User: What chemical problem does this site on an ESAT-6-like protein from Bacillota pose for a nanobody?

Advisor: The site is helical and largely polar, with acidic side chains beside arginines and a few hydrophobic residues. Polar groups give up water on binding, so a binder must offer them well-placed partners in return. Every structure and outcome here is computed, and none is measured.

User: The target sequence is: MALAYEMNTDMAFDTDALRQFGSKYGNIATDLRSMSEKLETCLKELKDNGWTTPAGTAFYKMVNTNWRDNIEKYADLLDTLREILQEAASQYDSLVENNIERTQI

The starting nanobody is: QVQLVESGGGLVQPGGSLRLSCAASGFTFSTYSMNWYRQVPGQGLEWVTSISTNGGTYGADSVKGRFTVSRDNPKSTVSLQMNSLKPEDTGVYYCMAWNKDEGIIKHWGQGTQVTVSS

Here is the predicted structure of the unmutated complex.
């Protein structure tokens, strides 16, 4: 039942699409982490160029800590989605490959 | 006690090649996807390549055509062949293992340093 269903050409997703979406989620996770680092660099430049009051230092730490924690969590979820999609595409490719081999004479 | 140990890092000139290896223990290796990530100085952690339980391979756009991932299930190892290395590839490379039954939990190695410099 499950094997026959997965081999149905009317499945919800093309395996090529699964591969592409999985890799896109991995790339988006990388982009999020890069944006976090760029933002930290910008905030550090403000501090280094004169916003060195206790309030400015406290603001820098609060924003940088909160952003990094949230971005890391979101990027980690995208990495998990990448794994799910890439593993599903690879398992589907193996099933199709096996049926082609069995039908060839 | 899952363990992942990376090796093979080092100093190499631009255009050179390097092969990384990750030895795994403490789990049924063949049921885990294996992944390479890198931490480049001044940038966030970056997904590099993956190899699925069935041997399907995937790579980030930044390394396509240059990096090849492979696995040896009997030896419980995953390898990364890195060719045409650029200074941008400098960083600490981490091996990561994932199984769908563990949800969001990922197992990480300690990392190996790769430095691409003339």

Numbering runs sequentially along each chain, with no antibody scheme. Each variant swaps nanobody residues in the working design, the best so far. Do arginine in place of Ser33 and tyrosine in place of Lys106 make a better binder?

Advisor: No, a far worse one is predicted. Ser33 in CDR1 hydrogen-bonds to the target's Glu83. Lys106 in CDR3 forms a salt bridge with the target's Asp76, bonds to its backbone and to Thr80, and lies against Asp79. Tyrosine lacks the charge that suits this acidic patch, but with no reliable pose, the cause is uncertain.

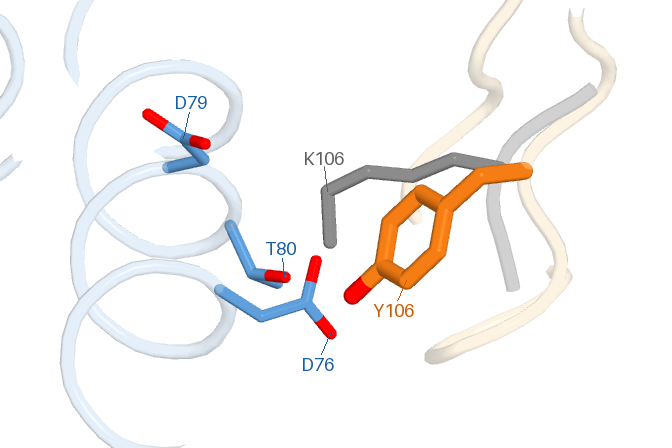
Tyrosine in place of Lys106, overlaid on the earlier pose by the target's Asp76, Asp79 and Thr80, with the old side chain gray, the new orange and target residues blue. Each close-up shows one of several predicted models, with close polar atoms joined by dashes; the description keeps to bonds found in a majority of the models.

User: How do you rate glycine in place of Ser33 with isoleucine in place of Lys106?

Advisor: Very harmful, the prediction suggests, and no dependable pose emerges. The swaps remove the hydroxyl serving the target's Glu83 and the amine serving Asp76, plausibly leaving both acids short of partners.

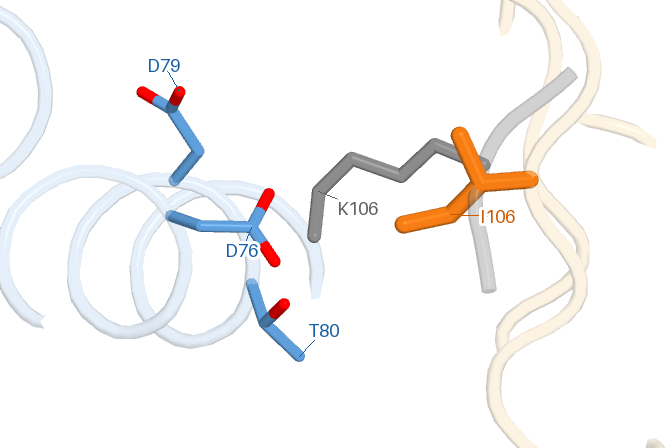
Isoleucine in place of Lys106, overlaid on the earlier pose by the target's Asp76, Asp79 and Thr80.

User: Do arginine in place of Ser52 and alanine in place of Ile104 compromise binding?

Advisor: Yes, severely in the model. Ser52 in CDR2 only grazes the target's Gln86, Glu87 and Ser90, as Ile104 in CDR3 does Asp76, Leu77 and Thr80. Such faint contacts don't explain the failure to settle on a pose, though arginine may be too large.

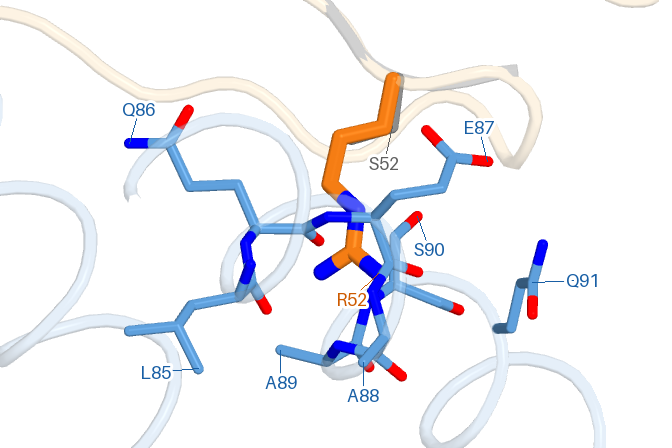
Arginine in place of Ser52, overlaid on the earlier pose by the target's Gln86, Glu87 and Ser90.

User: Briefly, what of valine in place of Thr53 and aspartate in place of Asn54?

Advisor: They impair predicted binding. Valine resembles threonine without its hydroxyl: it keeps the backbone hydrogen bond to the target's Glu87 but loses the side-chain bond and packing. Asp54 reaches the target's Ser94, which asparagine only brushed, apparently too little compensation. The binder's Ser33 and Asn35 also let go of Glu83.

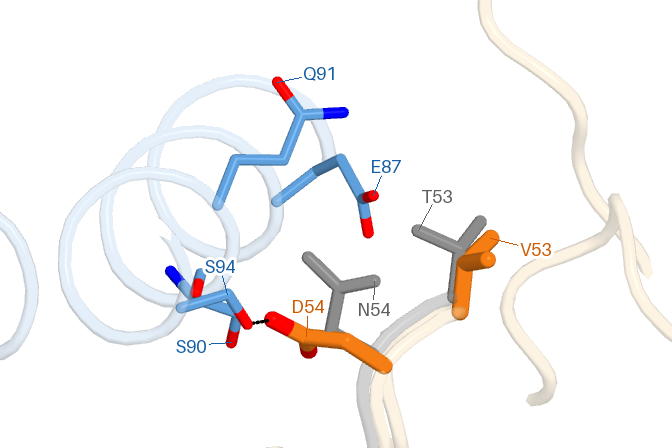
Valine in place of Thr53 and aspartate in place of Asn54, by the target's Glu87, Ser90 and Ser94.

User: Do lysine in place of Ser52 and phenylalanine in place of Thr53 improve the binder?

Advisor: No, it is predicted to be much worse, with no credible pose. Lysine might seem suited to the target's Glu87, but both swaps add bulk, and phenylalanine cannot replace threonine's side-chain hydrogen bond to that acid.

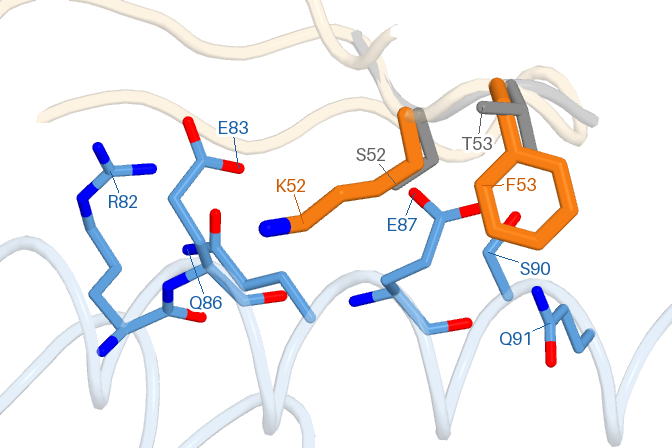
Lysine in place of Ser52 and phenylalanine in place of Thr53, overlaid on the earlier pose by the target's Gln86 and Glu87.

User: Rate glycine in place of Ser33 with phenylalanine in place of Tyr58.

Advisor: Harmful, by the computed result. In CDR2, Phe58 still rests on the target's Arg19 and Gln86 but lacks tyrosine's bond to the Gln86 backbone. Gly33 and the binder's Asn35 both lose the target's Glu83. New contacts from the binder's Asn54 to Ser90 apparently don't repay these losses.

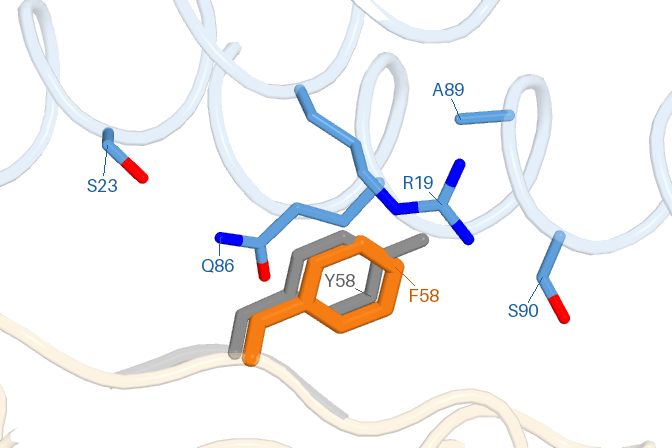
Phenylalanine in place of Tyr58, by the target's Arg19 and Gln86.

User: Is binding compromised by asparagine in place of Gly56 and leucine in place of Tyr58?

Advisor: Yes, heavily, according to a prediction that finds no firm pose. Gly56 bonds through its backbone to the target's Ser90, an approach that a side chain might hinder. Leucine lacks the flat ring that tyrosine lays against Arg19 and Gln86.

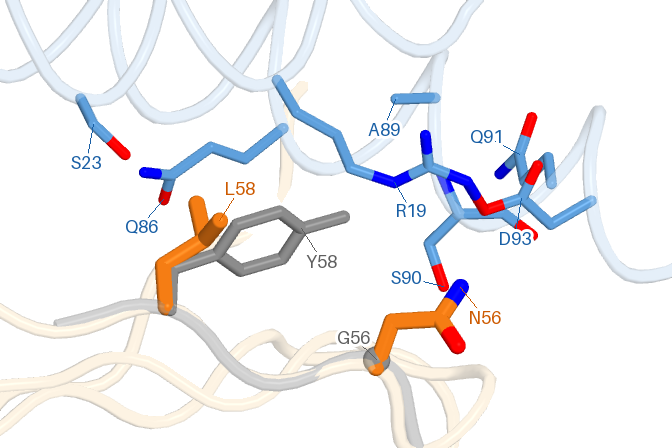
Asparagine in place of Gly56 and leucine in place of Tyr58, overlaid on the earlier pose by the target's Arg19, Gln86 and Ser90.

User: In short, what do alanine in place of Trp98 and arginine in place of Lys106 do?

Advisor: They greatly impair modelled binding and leave the pose unresolved. Trp98 in CDR3 covers the target's Thr80, Glu83 and Ile84, a surface alanine cannot span. Arginine keeps lysine's charge but changes its shape, and either swap could be responsible.

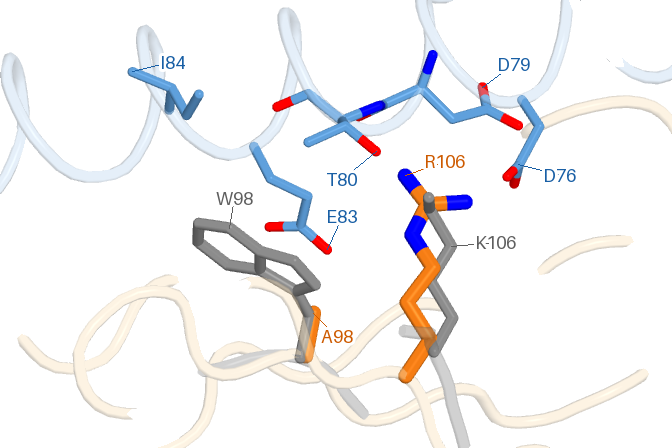
Alanine in place of Trp98 and arginine in place of Lys106, overlaid on the earlier pose by the target's Asp76, Thr80 and Ile84.

User: Does arginine in place of both Trp98 and Lys106 give a better binder?

Advisor: No, a far poorer one is expected, again without a trustworthy pose. Arginine could in principle pair with the target's Glu83, but is a poor substitute for an indole against Ile84. Since Arg106 recurs, its share remains unknown.

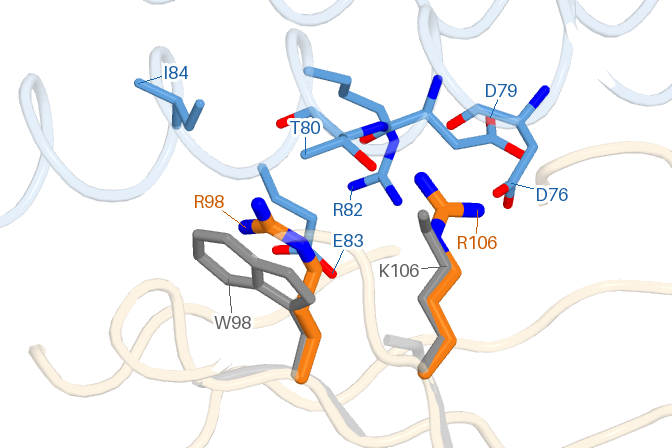
Arginine in place of Trp98 and Lys106, overlaid on the earlier pose by the target's Asp76, Glu83 and Ile84.

User: How would you rate aspartate in place of Ser52 with phenylalanine in place of Ile104?

Advisor: Beneficial, the model predicts, and this becomes the working design. Phe104 packs against the target's Leu77 and Thr80, which isoleucine only skimmed, so added nonpolar contact may help. Asp52, like serine, makes little contact. The binder's Asn54 gains a bond to Ser90, Tyr58 switches its bond from the Gln86 backbone to Arg19, and Thr53 loses its backbone bond to Glu87. Neither swap can claim sole credit.

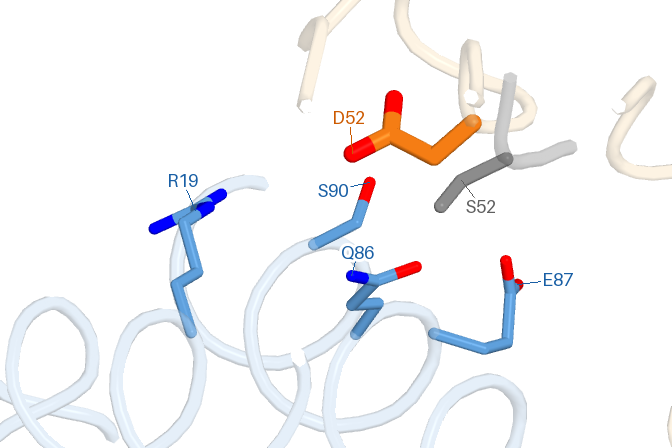
Aspartate in place of Ser52, by the target's Gln86, Glu87 and Ser90.

User: Do glycine in place of Asn35 and asparagine in place of Tyr58 set binding back?

Advisor: Yes, a long way in the prediction, with no convincing pose. Asn35 in CDR1 bridges the target's Arg82 and Glu83, as suits an amide that both accepts and donates hydrogen bonds. Glycine offers no such bridge, and Asn58 has no ring for Arg19 and Gln86.

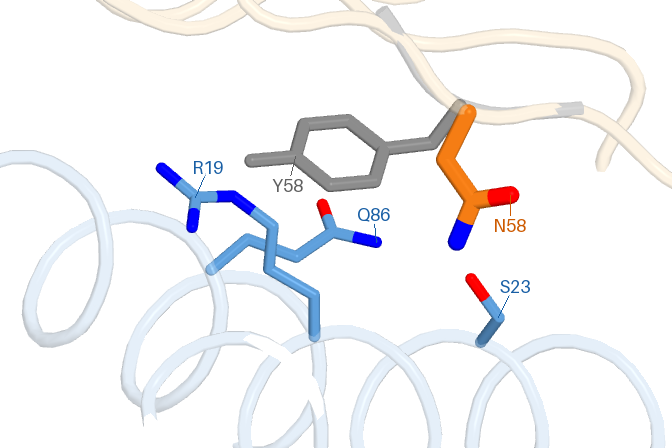
Asparagine in place of Tyr58, overlaid on the earlier pose by the target's Arg19 and Gln86.

User: Briefly, how about glutamine in place of Ser50 and leucine in place of Met96?

Advisor: They sharply impair predicted binding. Gln50 in CDR2 keeps serine's bond to the target's Arg82 and adds bonding and packing with Gln86. Leu96, like methionine, hardly meets the target. However, the binder's Lys106 loses its Asp76 salt bridge and its packing on Asp79, so a local gain may have a distant cost.

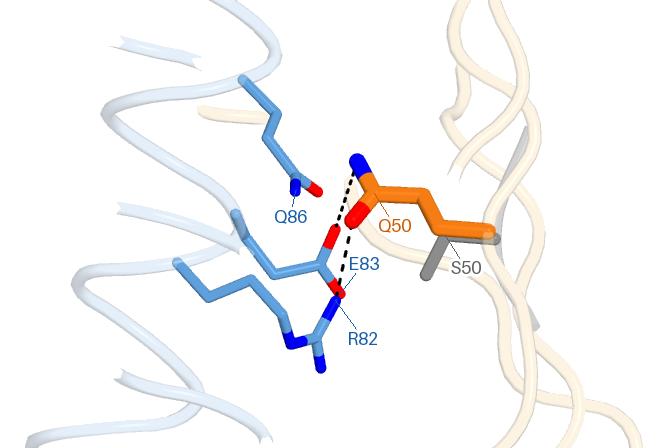
Glutamine in place of Ser50, by the target's Arg82, Glu83 and Gln86.

User: Is the binder better with tyrosine in place of Asp52 and asparagine in place of Trp98?

Advisor: No, it is computed to be far worse, and the pose is uncertain. Asparagine is small and polar where tryptophan covers the target's Glu83 and Ile84, while tyrosine may crowd Gln86, Glu87 and Ser90.

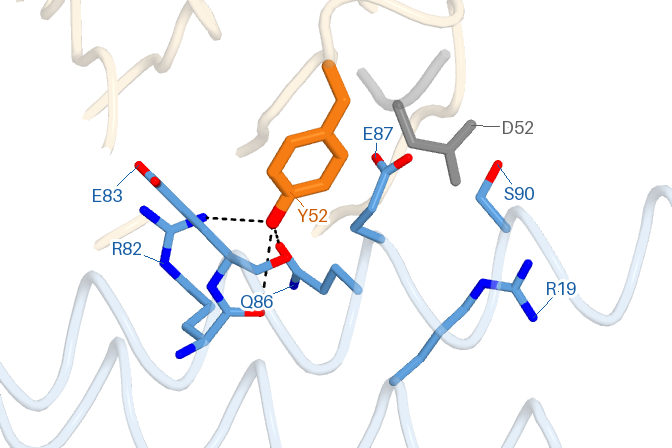
Tyrosine in place of Asp52, by the target's Gln86, Glu87 and Ser90.

User: Rate asparagine in place of Ser50 with leucine in place of Gly103.

Advisor: Beneficial in the prediction, so both swaps join the working design. Asn50 keeps the bond to the target's Arg82 and adds one to Gln86, using a shorter arm than glutamine. Leu103 in CDR3 meets the target's hydrophobic Ile84, whereas glycine only grazed Thr80. The binder's Thr53 regains its backbone bond to Glu87, while Phe104 slips off Thr80. Either swap, or both, could explain the gain.

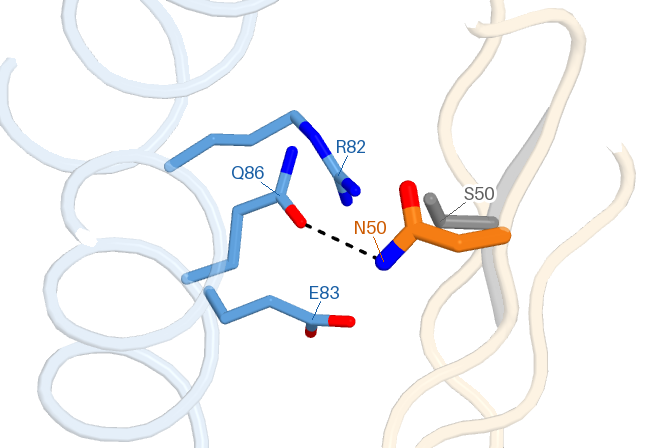
Asparagine in place of Ser50, by the target's Arg82, Glu83 and Gln86.

User: Would glycine in place of Asn35 and glutamate in place of Asp52 compromise binding?

Advisor: Yes, badly, says the model, which finds no secure pose. Glycine removes the bridge between the target's Arg82 and Glu83. Asp52 now bonds to Ser90 despite the like charge of nearby Glu87, and a longer acid might upset that balance.

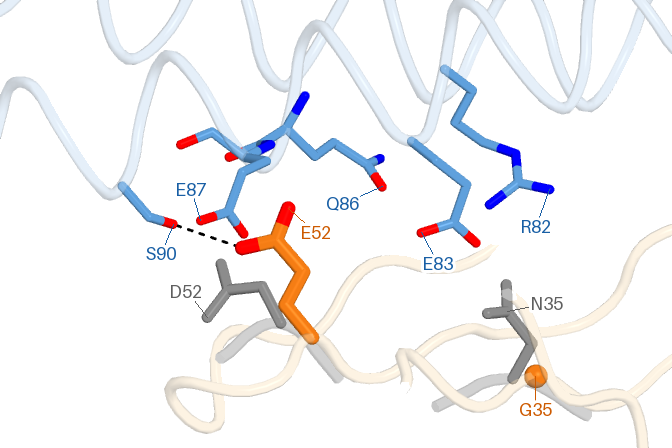
Glycine in place of Asn35 and glutamate in place of Asp52, by the target's Arg82, Glu83, Glu87 and Ser90.

User: In brief, what of tyrosine in place of Trp98 and isoleucine in place of Lys106?

Advisor: Predicted binding falls steeply, with no clear pose. Tryptophan now spans the target's Glu83, Ile84 and Glu87, and tyrosine's smaller ring may fall short. But isoleucine also removes the charge facing Asp76, so tyrosine cannot be judged alone.

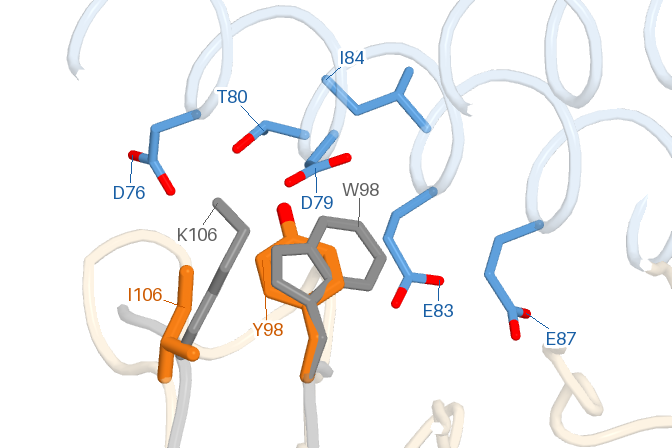
Tyrosine in place of Trp98 and isoleucine in place of Lys106, overlaid on the earlier pose by the target's Asp76, Ile84 and Glu87.

User: Do alanine in place of Thr53 and isoleucine in place of Phe104 make a better binder?

Advisor: No, a much worse one is predicted. Alanine loses all of threonine's hold on the target's Glu87, and the binder's Asn54 drops its bond to the Ser90 backbone. Phe104 by now only brushes Leu77, and isoleucine only brushes Thr80, so position 53 is the likelier cause.

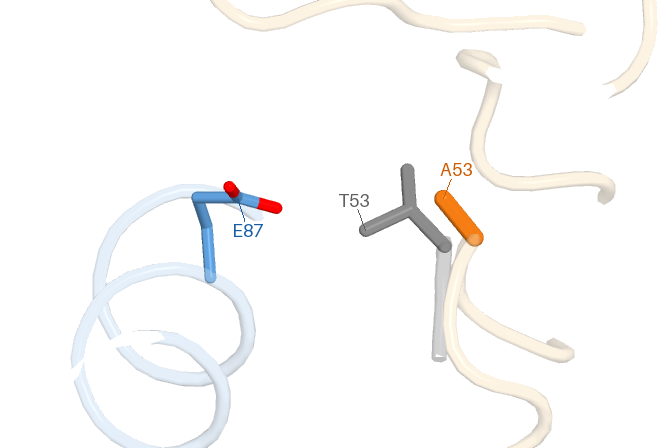
Alanine in place of Thr53, by the target's Glu87.

User: How do you rate tyrosine in place of Asn50 with isoleucine in place of Lys106?

Advisor: Very harmful, the model suggests, with no reliable pose. Tyrosine may not fit where asparagine links the target's Arg82 and Gln86, and isoleucine can neither pair with Asp76 nor hydrogen-bond through its side chain to Thr80.

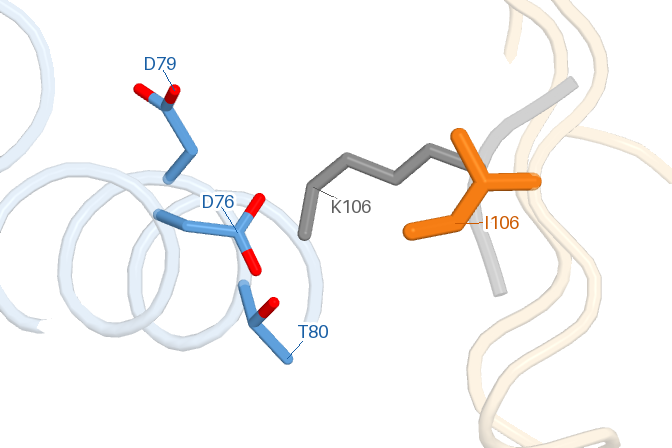
Isoleucine in place of Lys106, overlaid on the earlier pose by the target's Asp76, Asp79 and Thr80.

User: Which design is best overall?

Advisor: The one carrying Asn50, Asp52, Leu103 and Phe104, predicted to be far better than the start, with a confidently modelled interface.

Its sequence is: QVQLVESGGGLVQPGGSLRLSCAASGFTFSTYSMNWYRQVPGQGLEWVTNIDTNGGTYGADSVKGRFTVSRDNPKSTVSLQMNSLKPEDTGVYYCMAWNKDELFIKHWGQGTQVTVSS

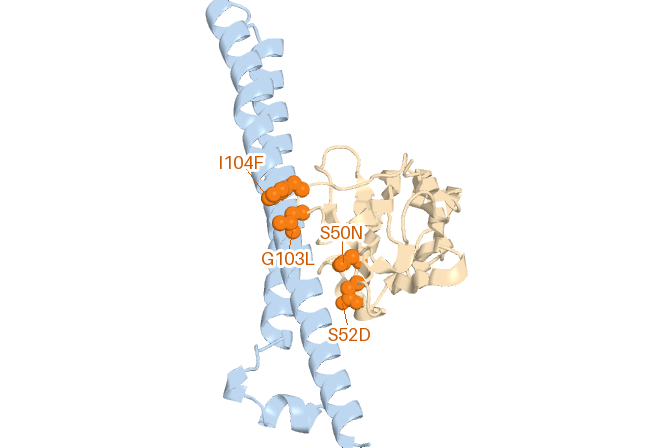
The whole final complex, with the target pale blue, the binder pale orange and side chains that differ from the start as orange spheres.

User: What does this target want from a binder?

Advisor: The predictions favor compact hydrogen-bonding side chains along its polar helix: the binder's Ser33 and Asn35 at the target's Glu83, Asn35 and Asn50 at Arg82, Thr53 at Glu87, and Asp52 and Asn54 at Ser90. They favor Lys106's positive charge at the target's Asp76, Trp98 and Leu103 over Ile84, and Tyr58's ring against Arg19 and Gln86. The binder's framework also takes part, though it is never varied, with Tyr37 at the target's Asp79 and Arg82, and Trp47 against Ser23, Gly26 and Arg82.

They disfavor long or bulky side chains at binder positions 50 and 52, stripping the polar groups from 33, 35 and 53, and replacing Tyr58, Trp98 or Lys106. Because every swap comes paired with another, each preference remains an inference.